Researcher: The target is a bacterial DNA methyltransferase, possibly just one domain of it: MDQEKTIGFSELVRSAVKRIPRGRVATYGQIAKLAGNPRAARGVVWILHSSSGKHGLPWHRVINSRGVIALKPGTGLEEQVMRLVDEGVRVEPGGRVDLKKYQWAD

The starting antibody Fv, numbered sequentially along each chain, is: VH: EVKLVESGGGLVKPGGSLKLSCAASGFTGGILLMSWVRQTPEKRLEWVVSIISKNYTFYLDSVKGRFTVSRDNARNILYLQMTSLRSEDTAMYFCARVISKLSSSGYSTLVWGAGTSVTVSS VL: DVLMTQTPLSLPVSLGDQASISCRSSQTDLIEIDDNFVDWFLQKPGQSPKLLIYKNSKPSSGVPDRFSGSGSGTDFTLKISRVEAEDLGVYYCFQLSVLTSTFGGGTKLEIK

Modeller: Every structure and binding outcome here is a prediction, and nothing has been measured.

Researcher: The first candidate is light D29N+L96S+V98P. D29 grazes target R66, while in CDR-L3, L96 rests on target P73 and V98 on target I69, L77 and G95.

Modeller: It is expected to be a weaker binder than the start, which remains the incumbent. No reliable pose emerges. Serine and proline may cover that nonpolar patch poorly, but the swaps cannot be judged separately.

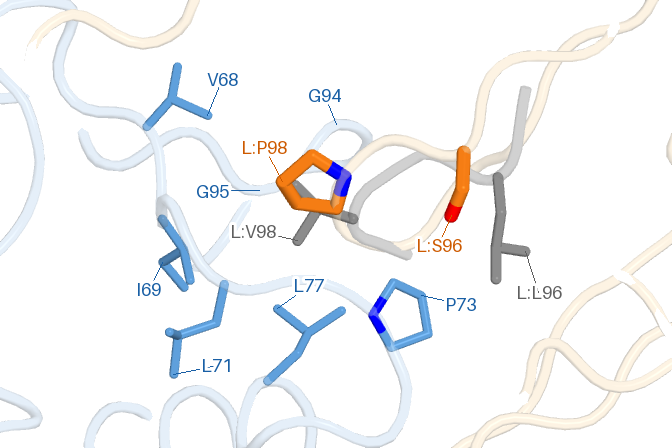
Light V98P and L96S near target I69, P73 and L77, with old side chains gray, new ones orange and target residues blue. Only one of the repeated predictions is pictured each time, with dashes for its possible hydrogen bonds; the discussion ignores those that don't recur across predictions.

Researcher: What about heavy Y56D+S108T with light D29T? Y56, in CDR-H2, lies against target M82 and V85 and hydrogen-bonds to target D86. S108, in CDR-H3, bonds to the target's P73 backbone, and D29 brushes target R66.

Modeller: A much weaker binder is expected, and its placement is uncertain. Aspartate at heavy 56 would remove a ring from the target helix and bring negative charge near target D86, a plausible double cost.

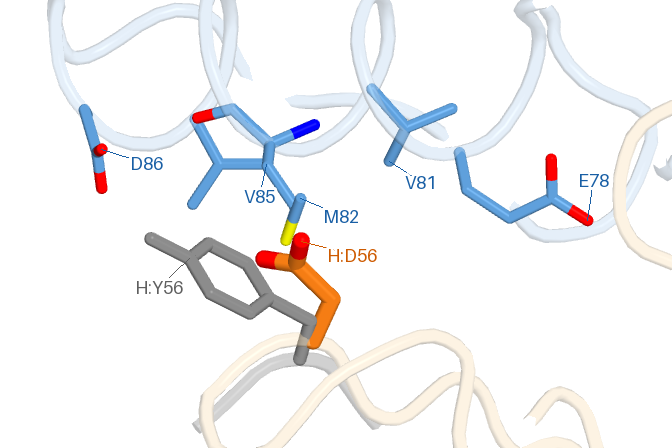
Heavy Y56D, laid onto the earlier pose, beside target M82, V85 and D86.

Researcher: Next is heavy I52T with light E32N. I52 sits against target E78, V81 and M82, and E32, in CDR-L1, forms a salt bridge with target K72.

Modeller: This too is expected to be a much weaker binder, without a dependable pose. Threonine offers less nonpolar surface and asparagine has no charge, so either loss could matter.

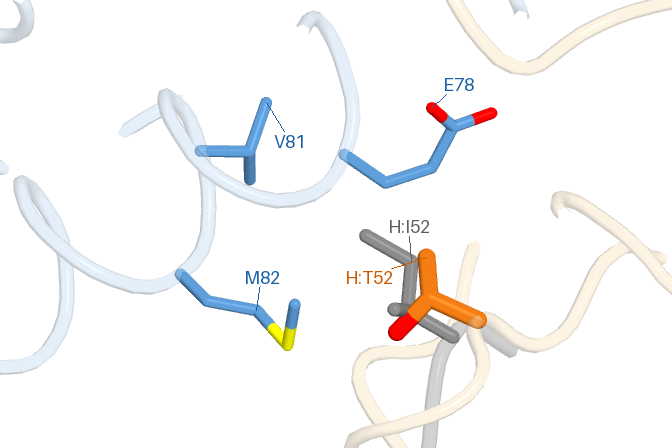
Heavy I52T beside target E78, V81 and M82.

Researcher: And light L30K+I33T+L99F? L30 skims target R42, I33 has no lasting contact, and L99 leans on target P93.

Modeller: We expect a weaker binder, with no clear docking position. Lysine might be repelled by target R42, or phenylalanine might crowd the target's P93 loop.

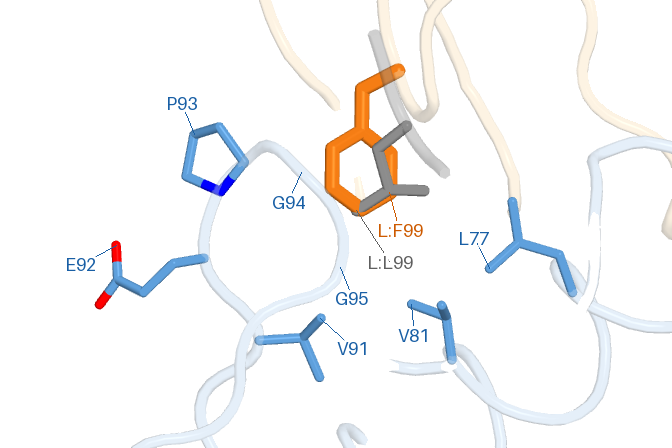
Light L99F near target V91, P93 and G94.

Researcher: How does light F37D+V98F fare? F37, in CDR-L1, makes no steady contact, and V98 touches target I69, L77 and G95.

Modeller: It is expected to be a stronger binder and becomes the incumbent. Light D37 forms a salt bridge with target K72, and light F98 spreads over target V68, I69, G94 and G95. Heavy L33 also reaches target E78, and light I33 target V45. Both swaps look useful, since one pairs opposite charges and the other lays a flat ring against glycines, which leave the backbone accessible.

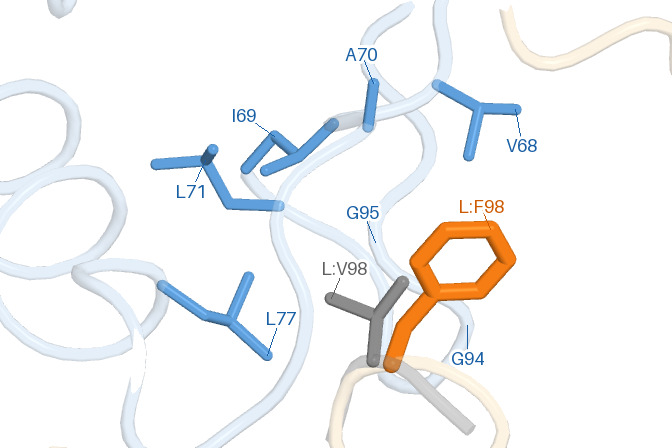
Light V98F among target V68, I69, G94 and G95.

Researcher: Now take heavy L33Y+Y56F with light D35N. L33, in CDR-H1, touches target P73 and E78. Y56 still meets target M82, V85 and D86, and D35 has a backbone hydrogen bond with target K72.

Modeller: The prediction is a much weaker binder whose pose is unresolved. Phenylalanine lacks the hydroxyl that bonds to target D86, though extra bulk at heavy 33 or lost charge near target K72 could equally be responsible.

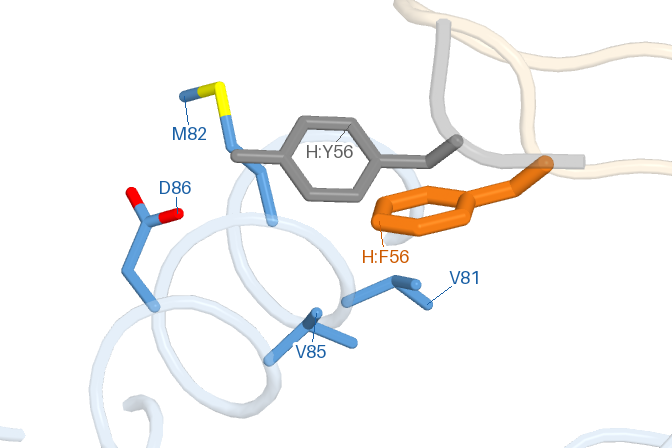
Heavy Y56F beside target M82, V85 and D86.

Researcher: What of heavy I31K with light D29S? I31 covers target E78, E79 and M82, and D29 now has a salt bridge with target R66.

Modeller: It is expected to be about as strong a binder, so the incumbent stays. Heavy K31 keeps only target M82, and light S29 loses its contact. Heavy W47 picks up target P93, while heavy L33 leaves target E78 and light L99 loses a backbone bond to target P93. Both positions seem tolerant, unless the effects cancel.

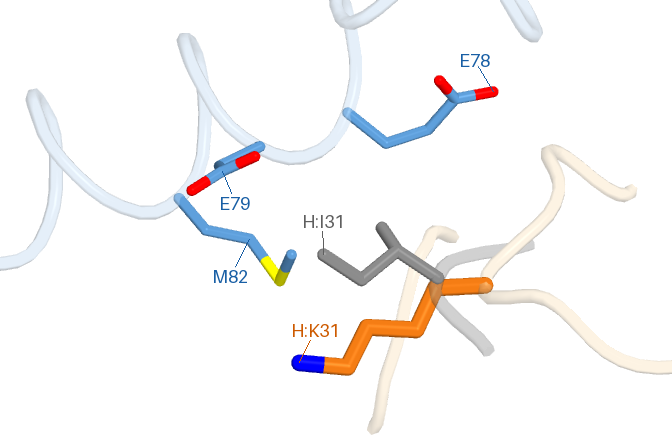
Heavy I31K near target E78, E79 and M82.

Researcher: Consider heavy S108V with light T28D+D37R. S108 bonds to the target's P73 backbone, T28 just reaches target R66, and D37 pairs with target K72.

Modeller: That is expected to be a weaker binder, with no trustworthy pose. Arginine would turn attraction to target K72 into repulsion. Valine, branched like the earlier threonine, may also fit poorly at heavy 108.

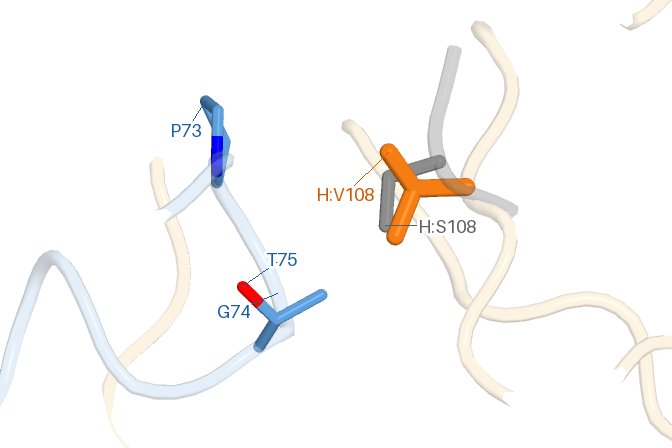
Heavy S108V near target P73, G74 and T75.

Researcher: And heavy G106S+S108G with light D34E? G106 grazes target T75, S108 has its bond to target P73, and D34 lies against target K72.

Modeller: A stronger binder is expected, and it takes over as incumbent. Light E34 hydrogen-bonds to target N64 and forms a salt bridge with target R66, probably thanks to its longer reach. Heavy S106 and G108 only brush the target, so the serine bond at 108 appears dispensable. CDR-H2 also resettles: heavy S53 meets target M82, heavy F58 leaves target V81, and heavy Y56 trades target M82 and D86 for V81 and a bond to the V91 backbone. The credit cannot be divided among the swaps.

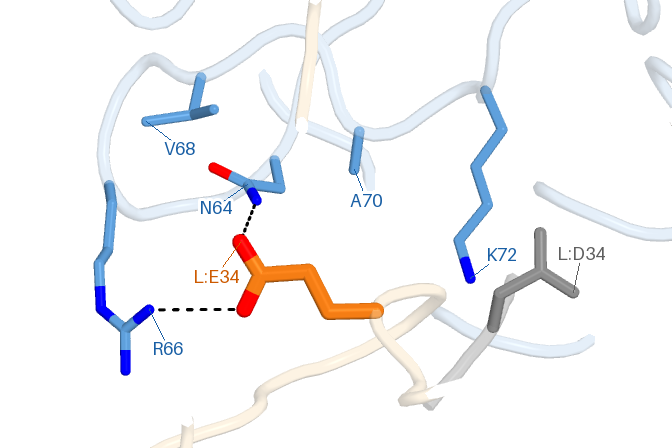
Light D34E near target N64, R66 and K72.

Researcher: What happens with heavy I52H and light I31N+F98N? I52 touches target E78, V81 and M82, I31 rests on target R66, and F98 now covers target L77, V81, G94 and G95.

Modeller: It is expected to be a much weaker binder, and cannot be placed with confidence. Every swap makes a nonpolar contact residue more polar, which probably undermines the packing.

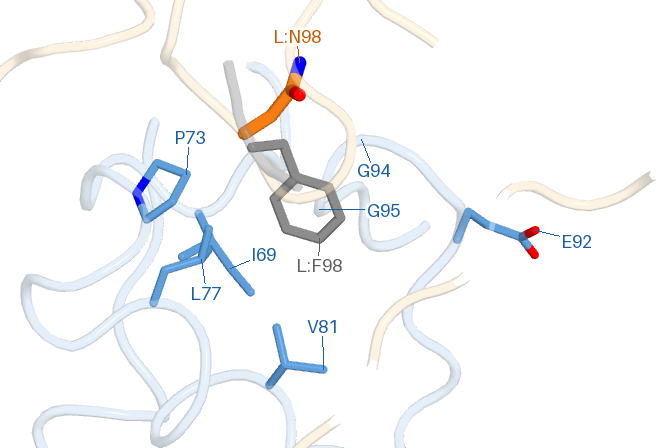
Light F98N near target L77, V81, G94 and G95.

Researcher: Next comes heavy S53Y with light E32I+D37Y. S53 touches target M82, and D37 pairs with target K72. E32 now sits against target Y28 and N64, with hydrogen bonds involving the backbone at target R42 and S65.

Modeller: Expect a much weaker binder. Heavy Y53 adds a hydrogen bond to target D86, but light I32 makes no steady contact and light Y37 merely leans on target K72. Heavy I52 also loses target M82, and light I31 target R66. Removing these acids probably costs more than the new bond returns.

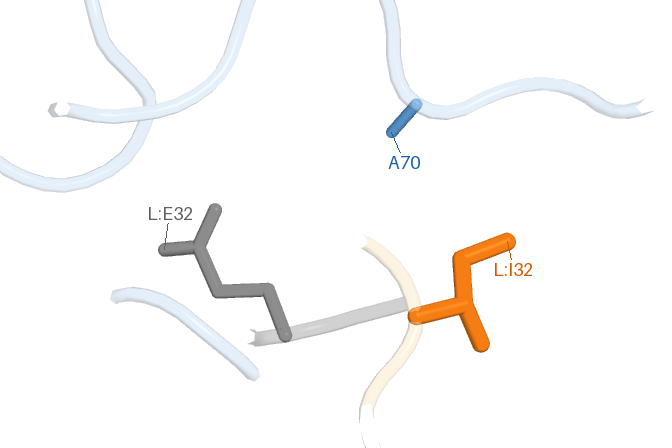
Light E32I near target A70, with the old binder laid onto the new pose.

Researcher: How about heavy K54E with light L96A? K54, in CDR-H2, has no regular partner, and L96 rests on target P73.

Modeller: This pair is expected to give a much weaker binder, with no settled pose. Glutamate might be unwelcome near acidic target D86, or alanine might cover less of the proline. The pair alone cannot tell us.

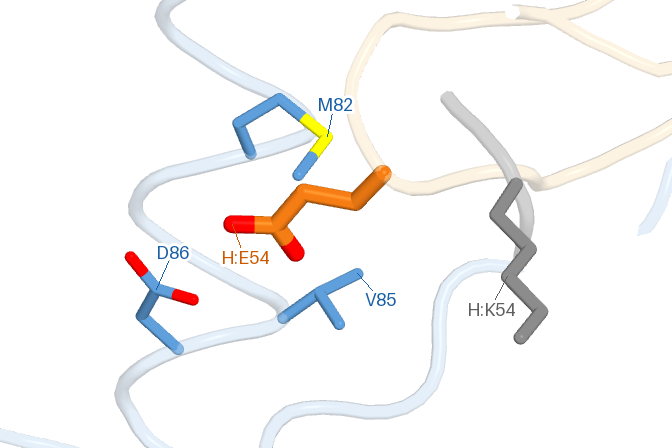
Heavy K54E, laid onto the earlier pose, near target M82, V85 and D86.

Researcher: And heavy S105T with light L30G+F98I? S105 skims target G74 and T75, L30 has no steady contact, and F98 covers target L77, V81, G94 and G95.

Modeller: Again a much weaker binder is expected, its position uncertain. Isoleucine is nonpolar but may not replace a flat ring, and glycine could loosen CDR-L1.

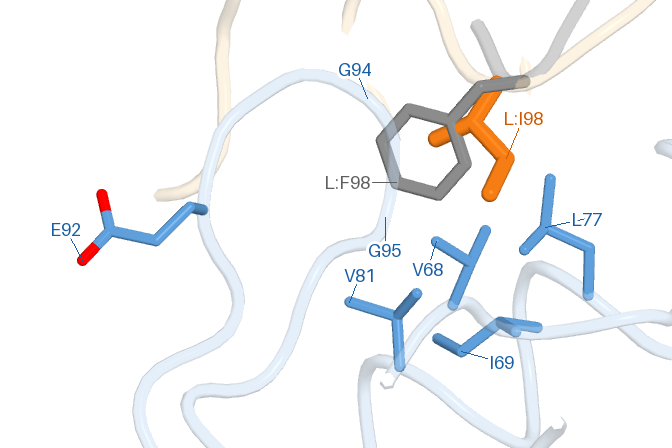
Light F98I near target L77, V81, G94 and G95.

Researcher: What about light I31P+E32D+D35L? I31 touches target R66, and E32 engages target Y28, R42, N64 and S65. D35 has a backbone bond and a salt bridge with target K72.

Modeller: It is expected to be a weaker binder. Light P31 moves to target A70, light D32 loses its contacts, and light L35 keeps the backbone bond without the charge pairing. Light D29 loses its bridge to target R66, and light E34 its bond to target N64. Aspartate may be too short at 32, or proline may reshape the loop.

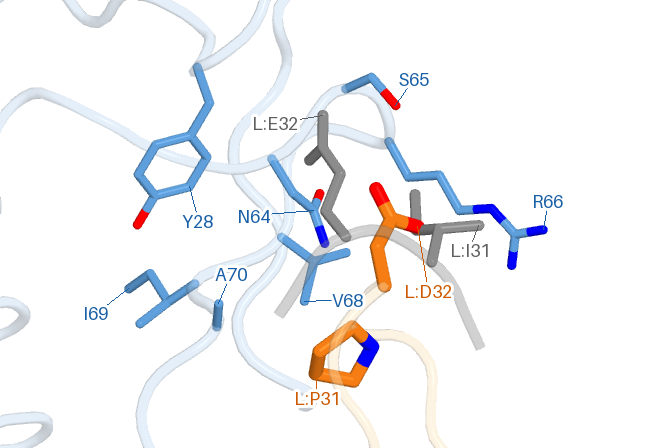
Light E32D and I31P near target Y28, N64, R66 and A70.

Researcher: Take heavy K54E with light S101F, in CDR-L3. Neither original residue steadily touches the target.

Modeller: The expectation is a weaker binder. Neither replacement makes contact, although heavy I31 gains target E78 and light L99 gains target L77. The contacts do not explain the decline. Heavy K54E has now appeared in both a plain and a large drop, which makes it suspect.

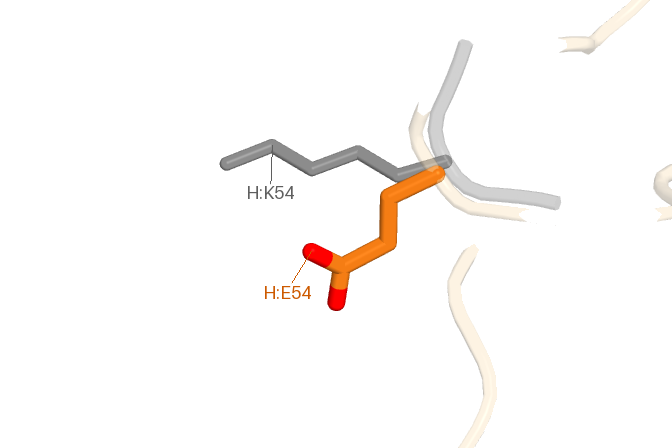
Heavy K54E, with no target residue close enough to draw.

Researcher: What of heavy S104T+Y107K with light F98W? S104 grazes target H49 and Y107 target T75, while F98 covers target L77, V81, G94 and G95.

Modeller: It is expected to be a weaker binder. Light W98 additionally reaches target V91 and P93, heavy K107 lies against target K72, and heavy T104 stays peripheral. The pose shifts, however, taking heavy L33 off target P73 and heavy I52 off target M82. The larger ring may displace the antibody, and the neighbouring lysines may repel each other.

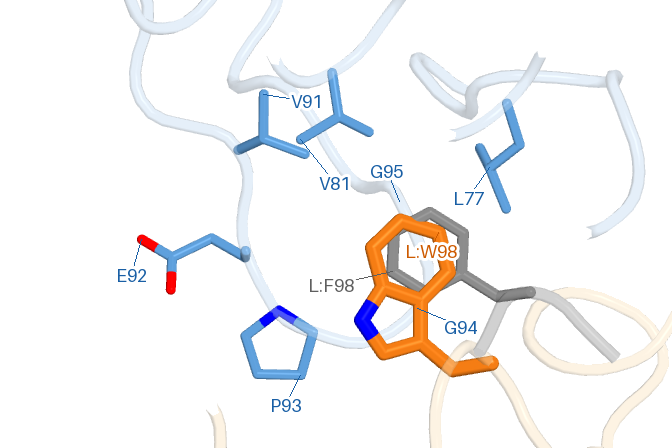
Light F98W near target L77, V81, V91 and P93.

Researcher: And heavy T28P, in CDR-H1, with light S101F? Neither position has a steady target contact.

Modeller: A weaker binder is expected. Both new residues stay clear of the target. Heavy I31 gains target E78 and light L99 target L77, while light D35 loses its backbone bond to target K72. Any cause is probably indirect, perhaps through loop shape.

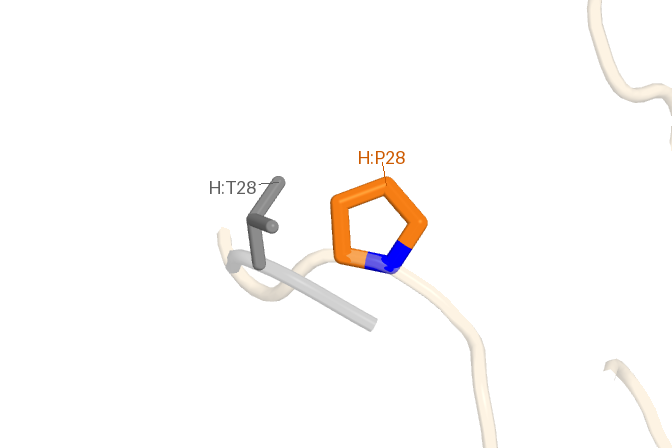
Heavy T28P, with no target residue near enough to show.

Researcher: How does heavy M34T with light L96A+S101F do? M34, in CDR-H1, and S101 have no steady contact, and L96 rests on target P73.

Modeller: It is expected to be a stronger binder and becomes the incumbent. Light A96 still touches target P73, while heavy T34 and light F101 make no contact. Light E32 adds a hydrogen bond to target S65 and heavy I31 reaches target E78, though heavy L33 loses a backbone bond there. L96A and S101F each appeared in candidates predicted to be weaker, so M34T or the combination may help by repositioning the loops. The contacts alone do not settle it.

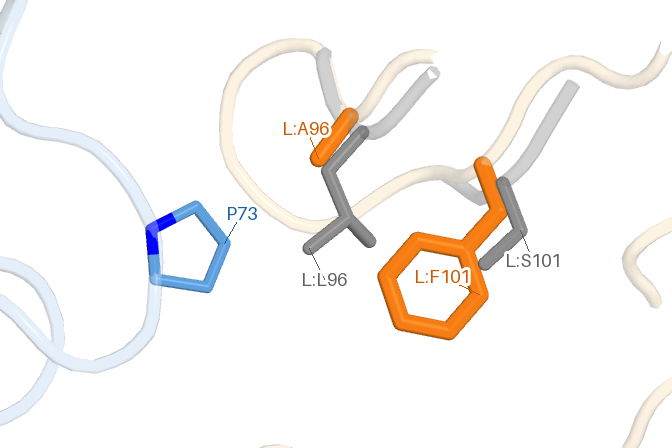
Light L96A and S101F, shown with target P73.

Researcher: Which design is best overall?

Modeller: This incumbent, which carries heavy M34T+G106S+S108G and light D34E+F37D+L96A+V98F+S101F. It has a confidently predicted interface and is expected to be a much stronger binder than the start: VH: EVKLVESGGGLVKPGGSLKLSCAASGFTGGILLTSWVRQTPEKRLEWVVSIISKNYTFYLDSVKGRFTVSRDNARNILYLQMTSLRSEDTAMYFCARVISKLSSSSYGTLVWGAGTSVTVSS VL: DVLMTQTPLSLPVSLGDQASISCRSSQTDLIEIEDNDVDWFLQKPGQSPKLLIYKNSKPSSGVPDRFSGSGSGTDFTLKISRVEAEDLGVYYCFQASFLTFTFGGGTKLEIK

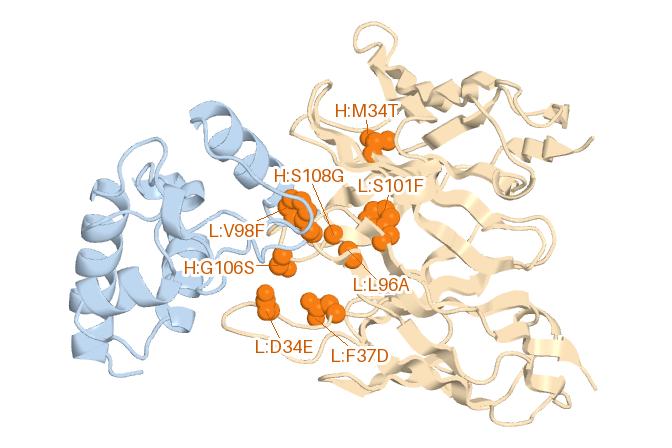
The whole final complex, with the target pale blue, the binder pale orange and side chains that differ from the start as orange spheres.

Researcher: So what does this target want from a binder?

Modeller: The predictions favor an acidic CDR-L1 facing the target's basic loop: light E34 toward target N64 and R66, light D37 toward target K72, and the long side chain of light E32 at target Y28, N64 and S65. Light D29 appears more negotiable.

They also favor well-fitted nonpolar packing. That means phenylalanine at light 98 over target I69, L77, V81 and the G94–G95 turn, with heavy I52 and Y56 along the target helix bearing V81. Heavy L33, heavy V98 and light A96 meet target P73, and tiny glycine suits heavy 108 nearby.

Avoid positive charge near target K72, stripping the acids from light 32 and 37, polar replacements at heavy 52, an acid at heavy 54 or 56, and smaller or larger residues at light 98. Every swap was made alongside others, so these preferences remain inferences about combinations.